The target is a glutaredoxin domain-containing protein, or possibly one domain of it. Its binding site spans several strands, a helix and nearby loops, and the binder is an antibody Fv.

Target sequence: MKTLKNVVIYTKDHCPFCARVKNYLTSEKVDFKQIRVDDDPKTYLELKERTNLQTVPQVFVDGEFIGSATDFFSWIDG

Starting design: VH: EVQLQQSGPELVKPGASVKISCKASGYTFTKYYMNWVKQSHGKNLEWIGLIRPKKGSTRYNQKFKGKATLTVDKSSRTAYMELLSLTSEDSAVYYCARARLLEGSLDVWGAGTTVTVSS VL: DIQMTQTTSSLSASLGDRVTISCRASQDIRERLHWYQQKPDGTVNLLIFYADFLQSGVPSRFSGSGSGTDYSLTISNLEQEDIATYFCQQGYSSPLTFGGGTKLEIK

Co-folded model of the target and the binder:
């Protein structure tokens, strides 16, 4: 059982995978913080450098990097 | 358990240099950034800089460029900070601290290394 | 550089009290605000990250709040072990910067 607390997700507009993660969190009644990178290009550049993932969404749980949408759902199912 | 073990106190003369160490255990050393923080007079905390252990790349607070040099040895999971051309203003406690990839929080700190520059 | 201000440098309170420690940033730091506890022996622990996320292992009597430039740490039901200096730190922009600290003493 995975514990979903202190969730941060980095997103863009017009991002189906971002929507999928957000819809899942909402359906499970999990609070999360959304950081929209469309409005913060400096933050996005630094995020990509830290995580070495070049796309959104990027998901963090309790301060730890989980990964992409695919990584998140694999982590949930595992 | 995640631990950062710092080297012991240093008593040094003005004009000399000192190299202090921070040995990491209990986590994958290359997945987190190592930061260094100066605490003067038991009060003020100043960020010195960080190093990315995987690549060895660094980012410095401009105030400490030329004063501090950050390095790592991945094989021993140890980070180092060398302080150059010491003056009494460099007398402080120096902490290493690990940063998670979620922006800039320092979730594990070493116990600190006291550097005393004798006049 | 972003300046972090803790206007209260020391604070006295009684066991069981509720105290609030304030921290102000010189510009919007978009909730990238973290709180640390430094015990008298020098041990430093992360308490709160991202303004209001409680770090694992930290008692729930600690809580954080705020946005923009204004942030607070609240300690409810003060205990003897809470004697410490509390620092805020912004993680939004390099260089990372800390507040001047608030020393908490028990009357």
């Amino acid at each position: 059982m995975k514990t979903l607390k202190n969730v941060v997700i980095y997103t863009k507009d017009h991002c189906p995978f971002c929507a999928r993660v957000k819809n899942y969190l909402t359906s499970e009644k999990v609070d999360f913080k959304q950081i929209r990178v469309d409005d913060d290009p400096k933050t996005y550049l630094e995020l990509k450098e830290r995580t070495n993932l070049q796309t959104v969404p990027q998901v963090f749980v309790d301060g730890e990097f989980i990964g992409s949408a695919t990584d998140f759902f694999s982590w949930i199912d595992g | 358990e995640v631990q950062l073990q710092q080297s012991g106190p240093e008593l040094v003369k003005p004009g000399a240099s000192v190299k202090i160490s921070c040995k990491a255990s209990g986590y994958t050393f290359t997945k987190y950034y190592m930061n260094w923080v100066k605490q003067s007079h038991g009060k003020n905390l100043e960020w010195i800089g960080l190093i990315r252990p995987k690549k060895g790349s660094t980012r410095y607070n401009q105030k400490f460029k030329g004063k501090a040099t950050l390095t790592v040895d991945k094989s021993s999971r140890t980070a180092y900070m060398e302080l150059l051309s010491l003056t009494s203003e460099d007398s402080a406690v120096y902490y290493c601290a690990r940063a998670r990839l979620l922006e800039g929080s320092l979730d594990v700190w070493g116990a600190g290394t006291t550097v005393t520059v004798s006049s | 550089d972003i300046q972090m201000t803790q206007t209260t440098s020391s604070l006295s309170a009684s066991l069981g009290d509720r105290v609030t420690i304030s921290c102000r940033a010189s510009q919007d730091i978009r909730e990238r605000l973290h709180w640390y506890q430094q015990k008298p022996d020098g041990t430093v622990n992360l308490l709160i990250f991202y303004a209001d996320f409680l770090q694992s292992g930290v008692p729930s009597r600690f809580s954080g709040s705020g946005s923009g430039t204004d942030y607070s740490l609240t300690i409810s039901n003060l205990e003897q072990e809470d004697i410490a200096t509390y620092f805020c730190q912004q993680g939004y922009s390099s260089p990372l910067t800390f507040g001047g600290g608030t020393k908490l003493e028990i009357k």

Numbering is sequential along each chain. H: and L: mark the antibody's heavy and light chains, and unprefixed residues belong to the target. At the start, CDR-H3 lies against V8, Y10, R50, F60 and F65, while CDR-L2 runs along N6 to V8 and K33. All structures and binding effects here are model predictions, and experiments might show something different.

The first design, H:R100S, is predicted to improve binding. The CDR-H3 arginine hydrogen-bonds to the D62 backbone and packs on G63, whereas serine makes no steady contact. H:Y32 also loses E64, but H:L101 trades T51 for F60, H:E103 packs against Y10, and H:R59 pairs with E46. A smaller side chain may let the loop settle more closely. This becomes the best design so far.

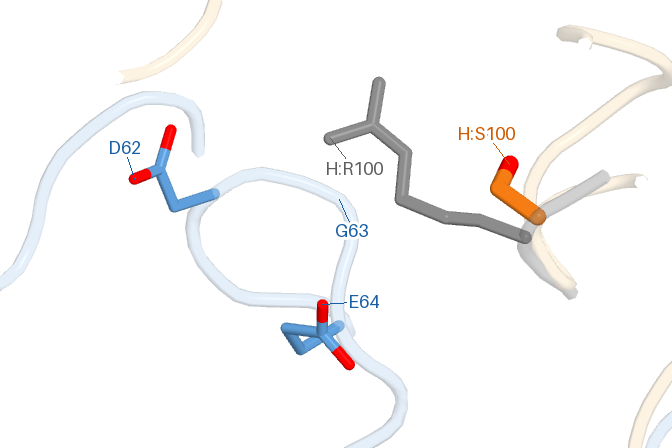
H:R100S near D62, G63 and E64, with the old side chain in gray, the new one in orange and target residues in blue. Here and below, any dashes link polar atoms that lie close in one sampled model; the description keeps to bonds found in a majority of the models.

With H:R52V + L:R30E + L:D52E, predicted affinity decreases sharply. Valine removes the salt bridge from H:R52 to E49, and L:E30 places a negative charge beside D40, where arginine supplies a partner. L:E52 keeps the salt bridge to K33. The two lost arginines are the likely cause, though their effects cannot be separated.

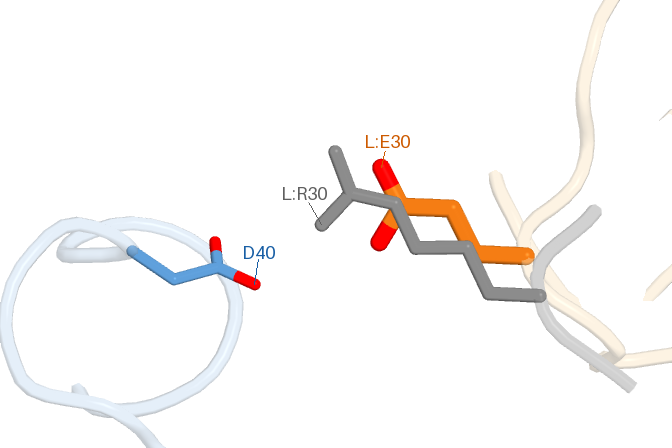
L:R30E beside D40.

H:S100Y is predicted to destabilize the complex severely. Unlike serine, tyrosine packs on R50 and G63 and hydrogen-bonds to the G63 backbone. However, the antibody shifts, H:L101 leaves F65, and H:L102 leaves V8 and F60. The ring seems to make its own contacts at the expense of more valuable ones.

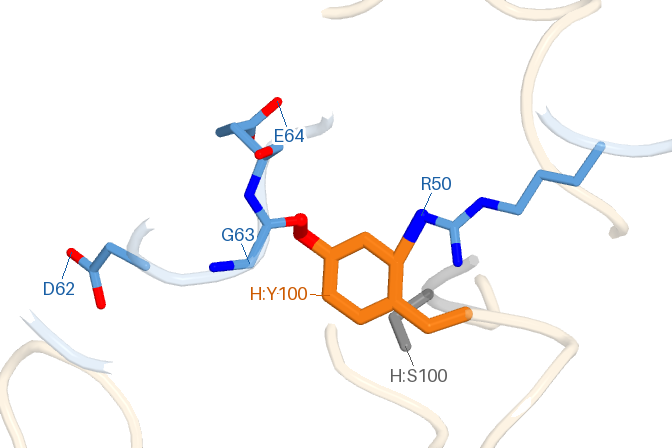
H:S100Y with R50, D62, G63 and E64, the earlier binder overlaid on the new pose.

For H:L102E, the predicted effect is strongly negative. Leucine sits against V8, Y10 and F60, and with glutamate no reliable binding arrangement emerges. Burying a carboxylate on this largely nonpolar patch would mean stripping away its water with little in return.

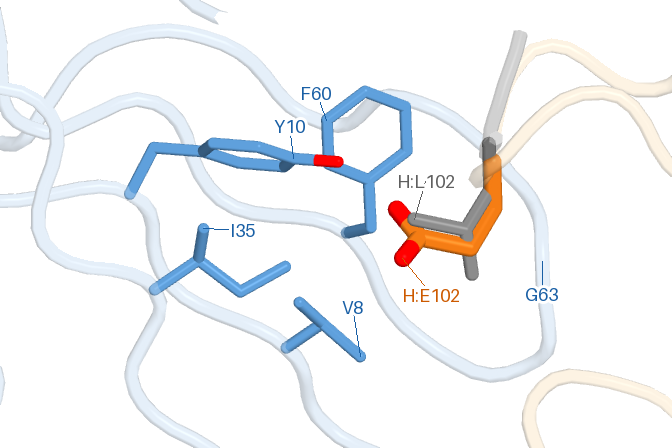
H:L102E with V8, Y10, I35, F60 and G63.

H:S100N + H:L102A + L:F53Y is predicted to impair binding. Asparagine adds packing on G63. Alanine still touches F60 and forms backbone hydrogen bonds to Y10 and R50, but gives up leucine's packing on V8 and Y10. In CDR-L2, tyrosine keeps the phenylalanine's contacts and adds hydrogen bonds to the backbones of V7 and K33. Lost nonpolar packing plausibly outweighs these gains, but no mutation is tested alone.

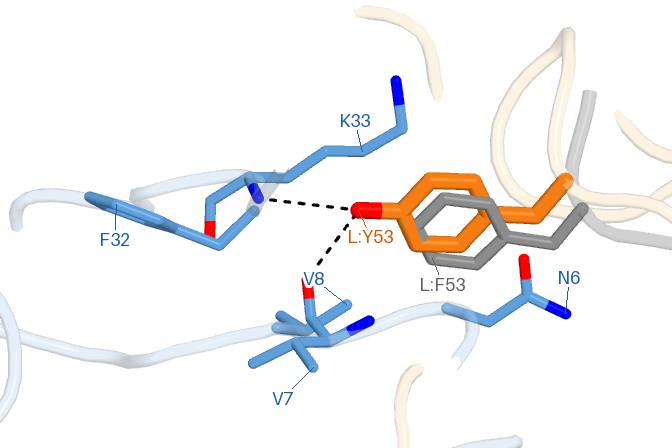
L:F53Y with N6, V7, V8, F32 and K33.

H:K31N is predicted to be tolerated, with essentially no change in binding. Both lysine and asparagine only graze R50 from CDR-H1, which suggests a peripheral position. The mutation is not kept.

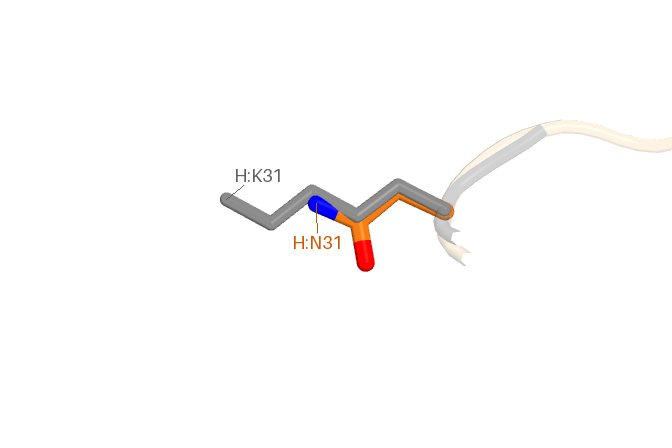
H:K31N, with no target residue near enough to be drawn.

Predicted affinity decreases with H:R52Y. The CDR-H2 arginine forms a salt bridge with E49, which the neutral tyrosine scarcely reaches, and H:R59 loses E46 as well. As with valine here, the result suggests that the acidic face of the helix favors a positive partner.

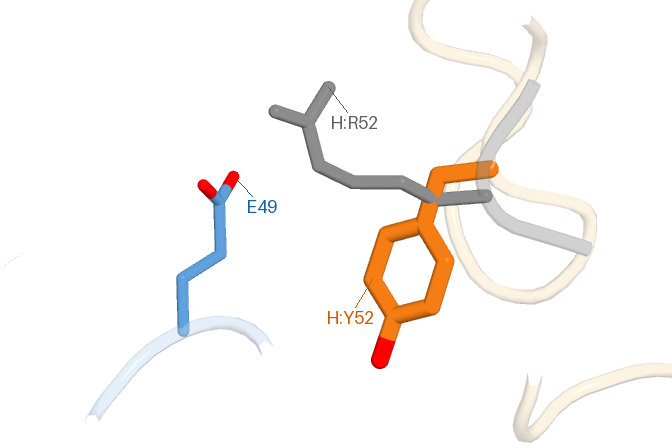
H:R52Y near E49.

L:F53S is predicted to be damaging. Phenylalanine covers N6, V7, V8 and K33, while serine only brushes K33. New contacts from L:R32 to D40 and T43 apparently cannot make up for the missing ring.

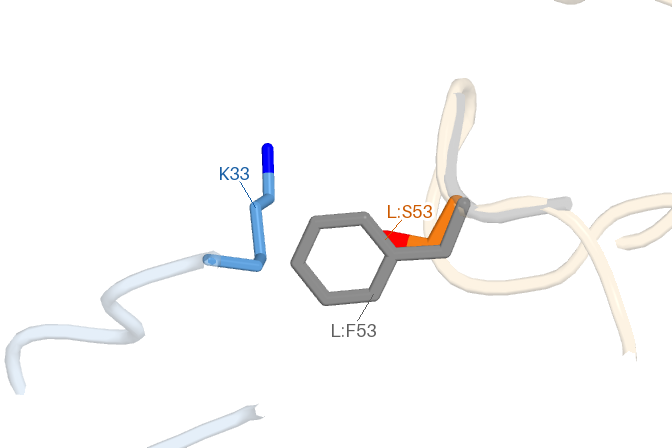
L:F53S near K33, the earlier binder overlaid on the new pose.

H:Y33H leaves predicted affinity about the same. Tyrosine packs on R50, whereas histidine makes only a glancing contact with E49. Elsewhere, L:R32 gains D40 and T43 while L:F49 loses D62 and G63, so gains and losses may cancel. The best design so far retains tyrosine.

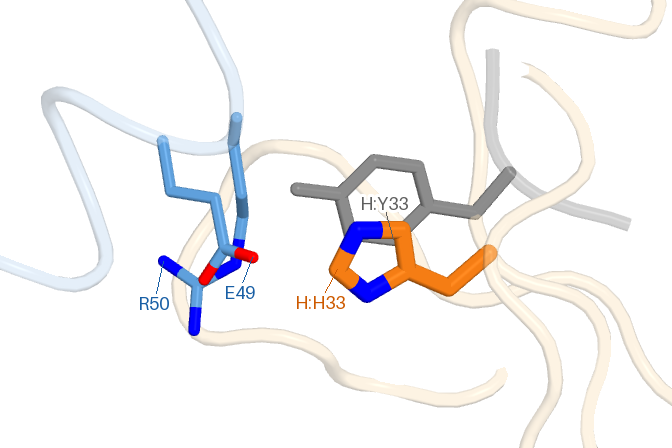
H:Y33H with E49 and R50.

H:L101S + L:R32N + L:F53N is predicted to impair binding severely. H:L101 packs on R50, F60 and F65, L:F53 covers N6 to V8 and K33, and L:R32 lightly touches I35 and T43. With smaller polar residues at all three positions, the antibody has no dependable modelled placement. Removing hydrophobic packing from both chains at once is a likely reason.

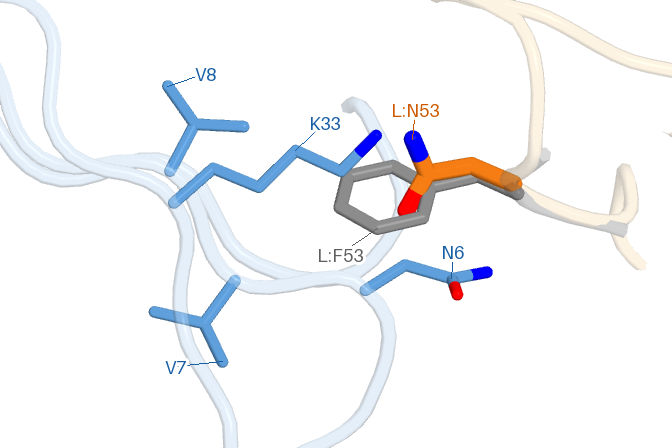
L:F53N with N6, V7, V8 and K33, the variant overlaid on the earlier design's pose.

The predicted effect of H:L102G + H:E103N + L:R32V is strongly negative. Glycine forms a backbone hydrogen bond to R50 but has no side chain to cover V8, Y10 and F60. Asparagine loses the glutamate's hydrogen bond to Y10 and salt bridge to R50, while L:V32 remains only marginally in touch with I35. The antibody shifts, probably because CDR-H3 has lost much of its grip.

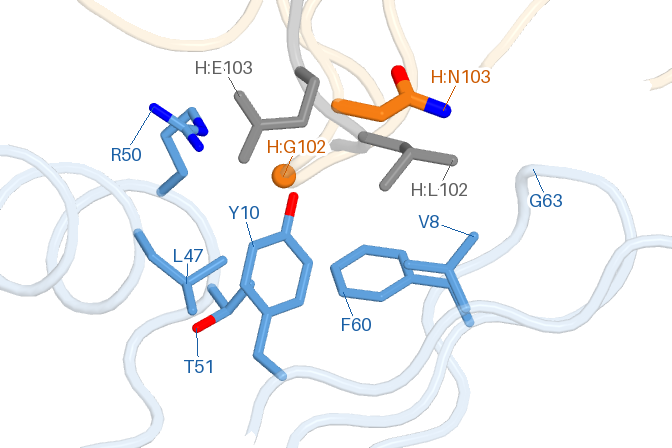
H:L102G + H:E103N with V8, Y10, L47, R50, T51, F60 and G63.

H:Y32T is predicted to destabilize the complex. Tyrosine only just reaches E64 here, and threonine has no steady contact. H:R98 gains a salt bridge to E64, but those from H:R52 to E49 and H:R59 to E46 disappear. The small local change does not explain the result well, so the effect may be indirect.

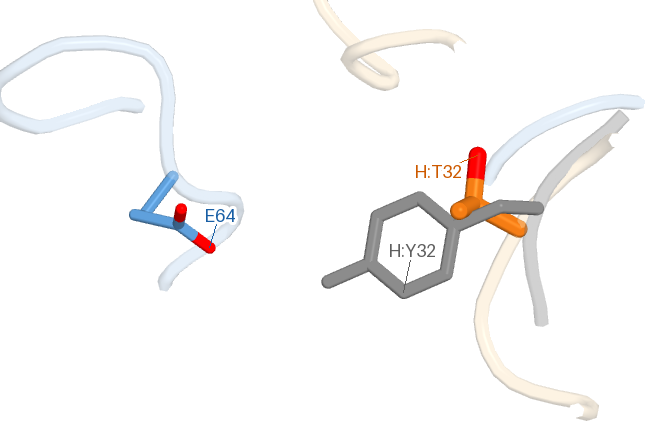
H:Y32T near E64.

With H:G104W + H:D107A + L:F53Y, predicted affinity increases. Tryptophan packs on R50, where glycine offers no contact; a broad aromatic ring is a natural partner for arginine. The tyrosine hydroxyl again adds hydrogen bonds to the V7 and K33 backbones. Neither aspartate nor alanine at H:107 steadily contacts the target, but removing the charge may help H:R98 and H:Y32 engage E64, as both now do. The credit cannot be divided, and all three mutations enter the best design so far.

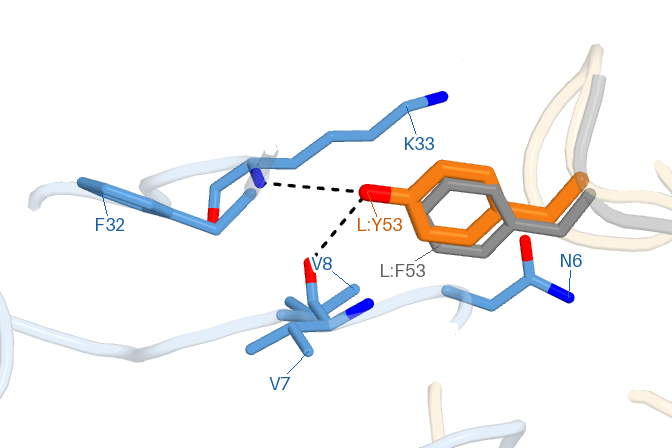
L:F53Y with N6, V7, V8, F32 and K33.

L:F49K is predicted to be highly damaging. This framework phenylalanine packs on N6, D62 and G63, while lysine merely skims N6 and V8. The antibody shifts, and the bonds from H:Y32 and H:R98 to E64 break. Although D62 is acidic, the position appears to need a flat packing surface more than a positive charge.

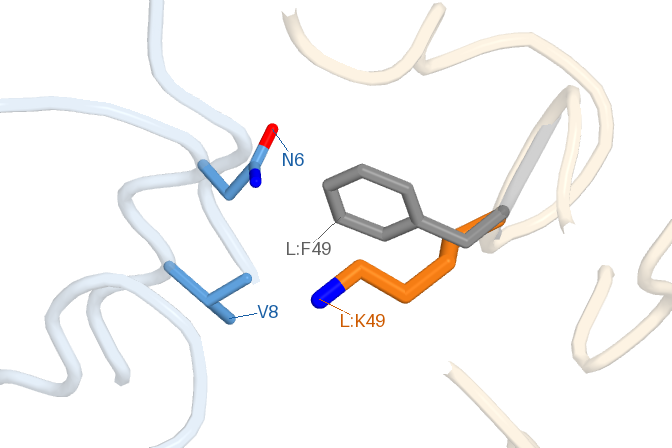
L:F49K near N6 and V8, the earlier binder overlaid on the new pose.

L:Y50L is predicted to be advantageous. The CDR-L2 tyrosine packs on K33 and I35 and makes a backbone hydrogen bond to K33; leucine keeps only the K33 packing. Meanwhile, H:E103 regains its packing on Y10 and H:W104 hydrogen-bonds to E46. The local contacts do not account for the gain, but a smaller residue may let CDR-H3 fit better. The mutation is carried forward.

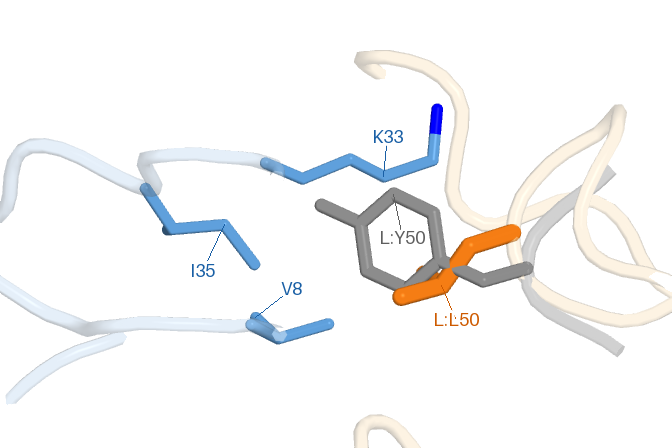
L:Y50L with V8, K33 and I35.

H:L101V + H:L102I + L:Y53G causes a large decrease in predicted affinity. Valine keeps R50 and F60 but loses F65, isoleucine retains only V8 of leucine's three partners, and glycine loses every contact of the tyrosine. H:E103 and H:W104 also lose their hold on R50. The missing ring probably matters, and the reduced CDR-H3 packing suggests that side-chain shape counts alongside hydrophobicity.

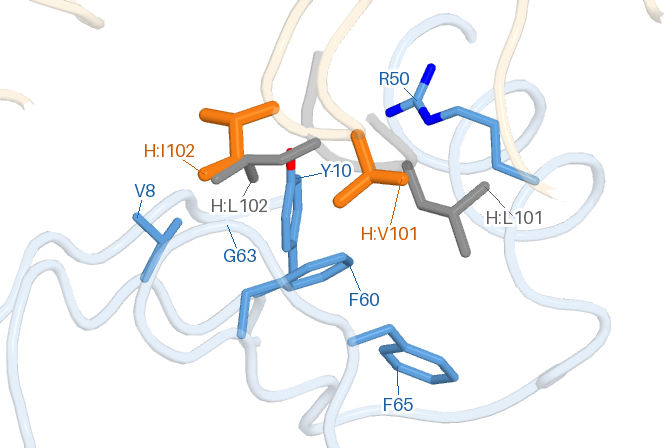
H:L101V + H:L102I with V8, Y10, R50, F60, G63 and F65.

L:R32N is predicted to destabilize the complex greatly. In the best design so far, this CDR-L1 arginine packs on I35, forms a salt bridge with D40 and hydrogen-bonds to T43. The shorter, neutral asparagine makes no steady contact, so both reach and charge seem important. A residue that is marginal in earlier designs has become a substantial part of the modelled interface.

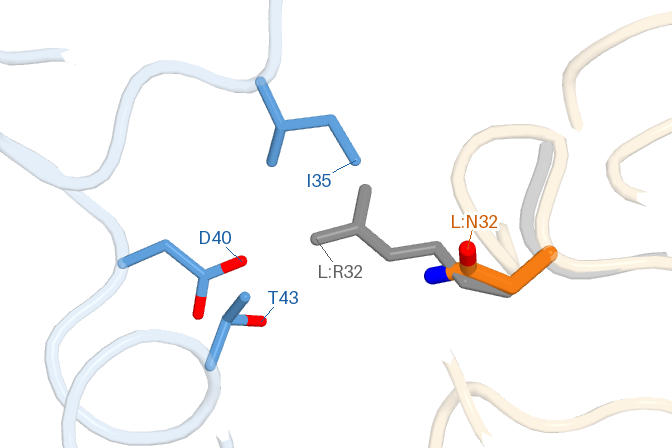
L:R32N with I35, D40 and T43.

The best design overall carries H:R100S + H:G104W + H:D107A + L:Y50L + L:F53Y. It is predicted to bind much better than the starting design, and its interface is modelled with confidence.

Final design: VH: EVQLQQSGPELVKPGASVKISCKASGYTFTKYYMNWVKQSHGKNLEWIGLIRPKKGSTRYNQKFKGKATLTVDKSSRTAYMELLSLTSEDSAVYYCARASLLEWSLAVWGAGTTVTVSS VL: DIQMTQTTSSLSASLGDRVTISCRASQDIRERLHWYQQKPDGTVNLLIFLADYLQSGVPSRFSGSGSGTDYSLTISNLEQEDIATYFCQQGYSSPLTFGGGTKLEIK

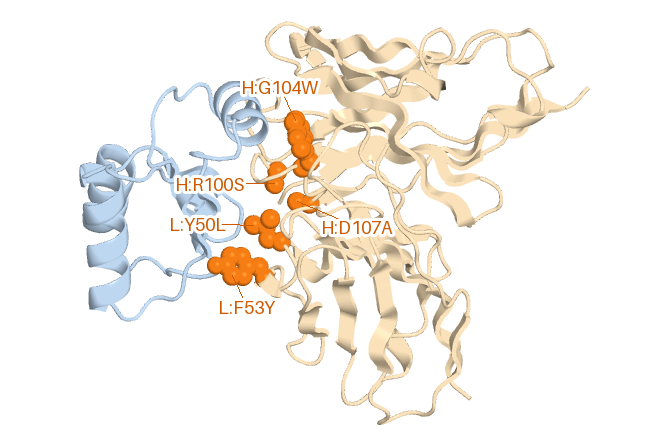
The whole final complex, with the target in pale blue, the binder in pale orange and side chains that differ from the start as orange spheres.

The predictions favor a binder that covers the target's V8, Y10, F60 and F65 with leucines at H:101 and H:102. Beside them, R50 takes a salt bridge from H:E103 and aromatic packing from H:W104, although tryptophan is tested only in combination. The light chain needs rings at L:49, against N6 and G63, and at L:53, where tyrosine can also bond to the backbones of V7 and K33. Around this core, the favored charges complement the target: arginines face D40, E46, E49 and E64, with L:R32 the clearest case, and L:D52 pairs with K33.

The predictions also favor restraint, with serine at H:100 and leucine at L:50 doing better than larger residues that make more contacts. They argue against a charge at H:102 or L:49, shrinking the leucine pair or the L:53 ring, placing an acid beside D40, and adding bulk that displaces CDR-H3 from the nonpolar patch.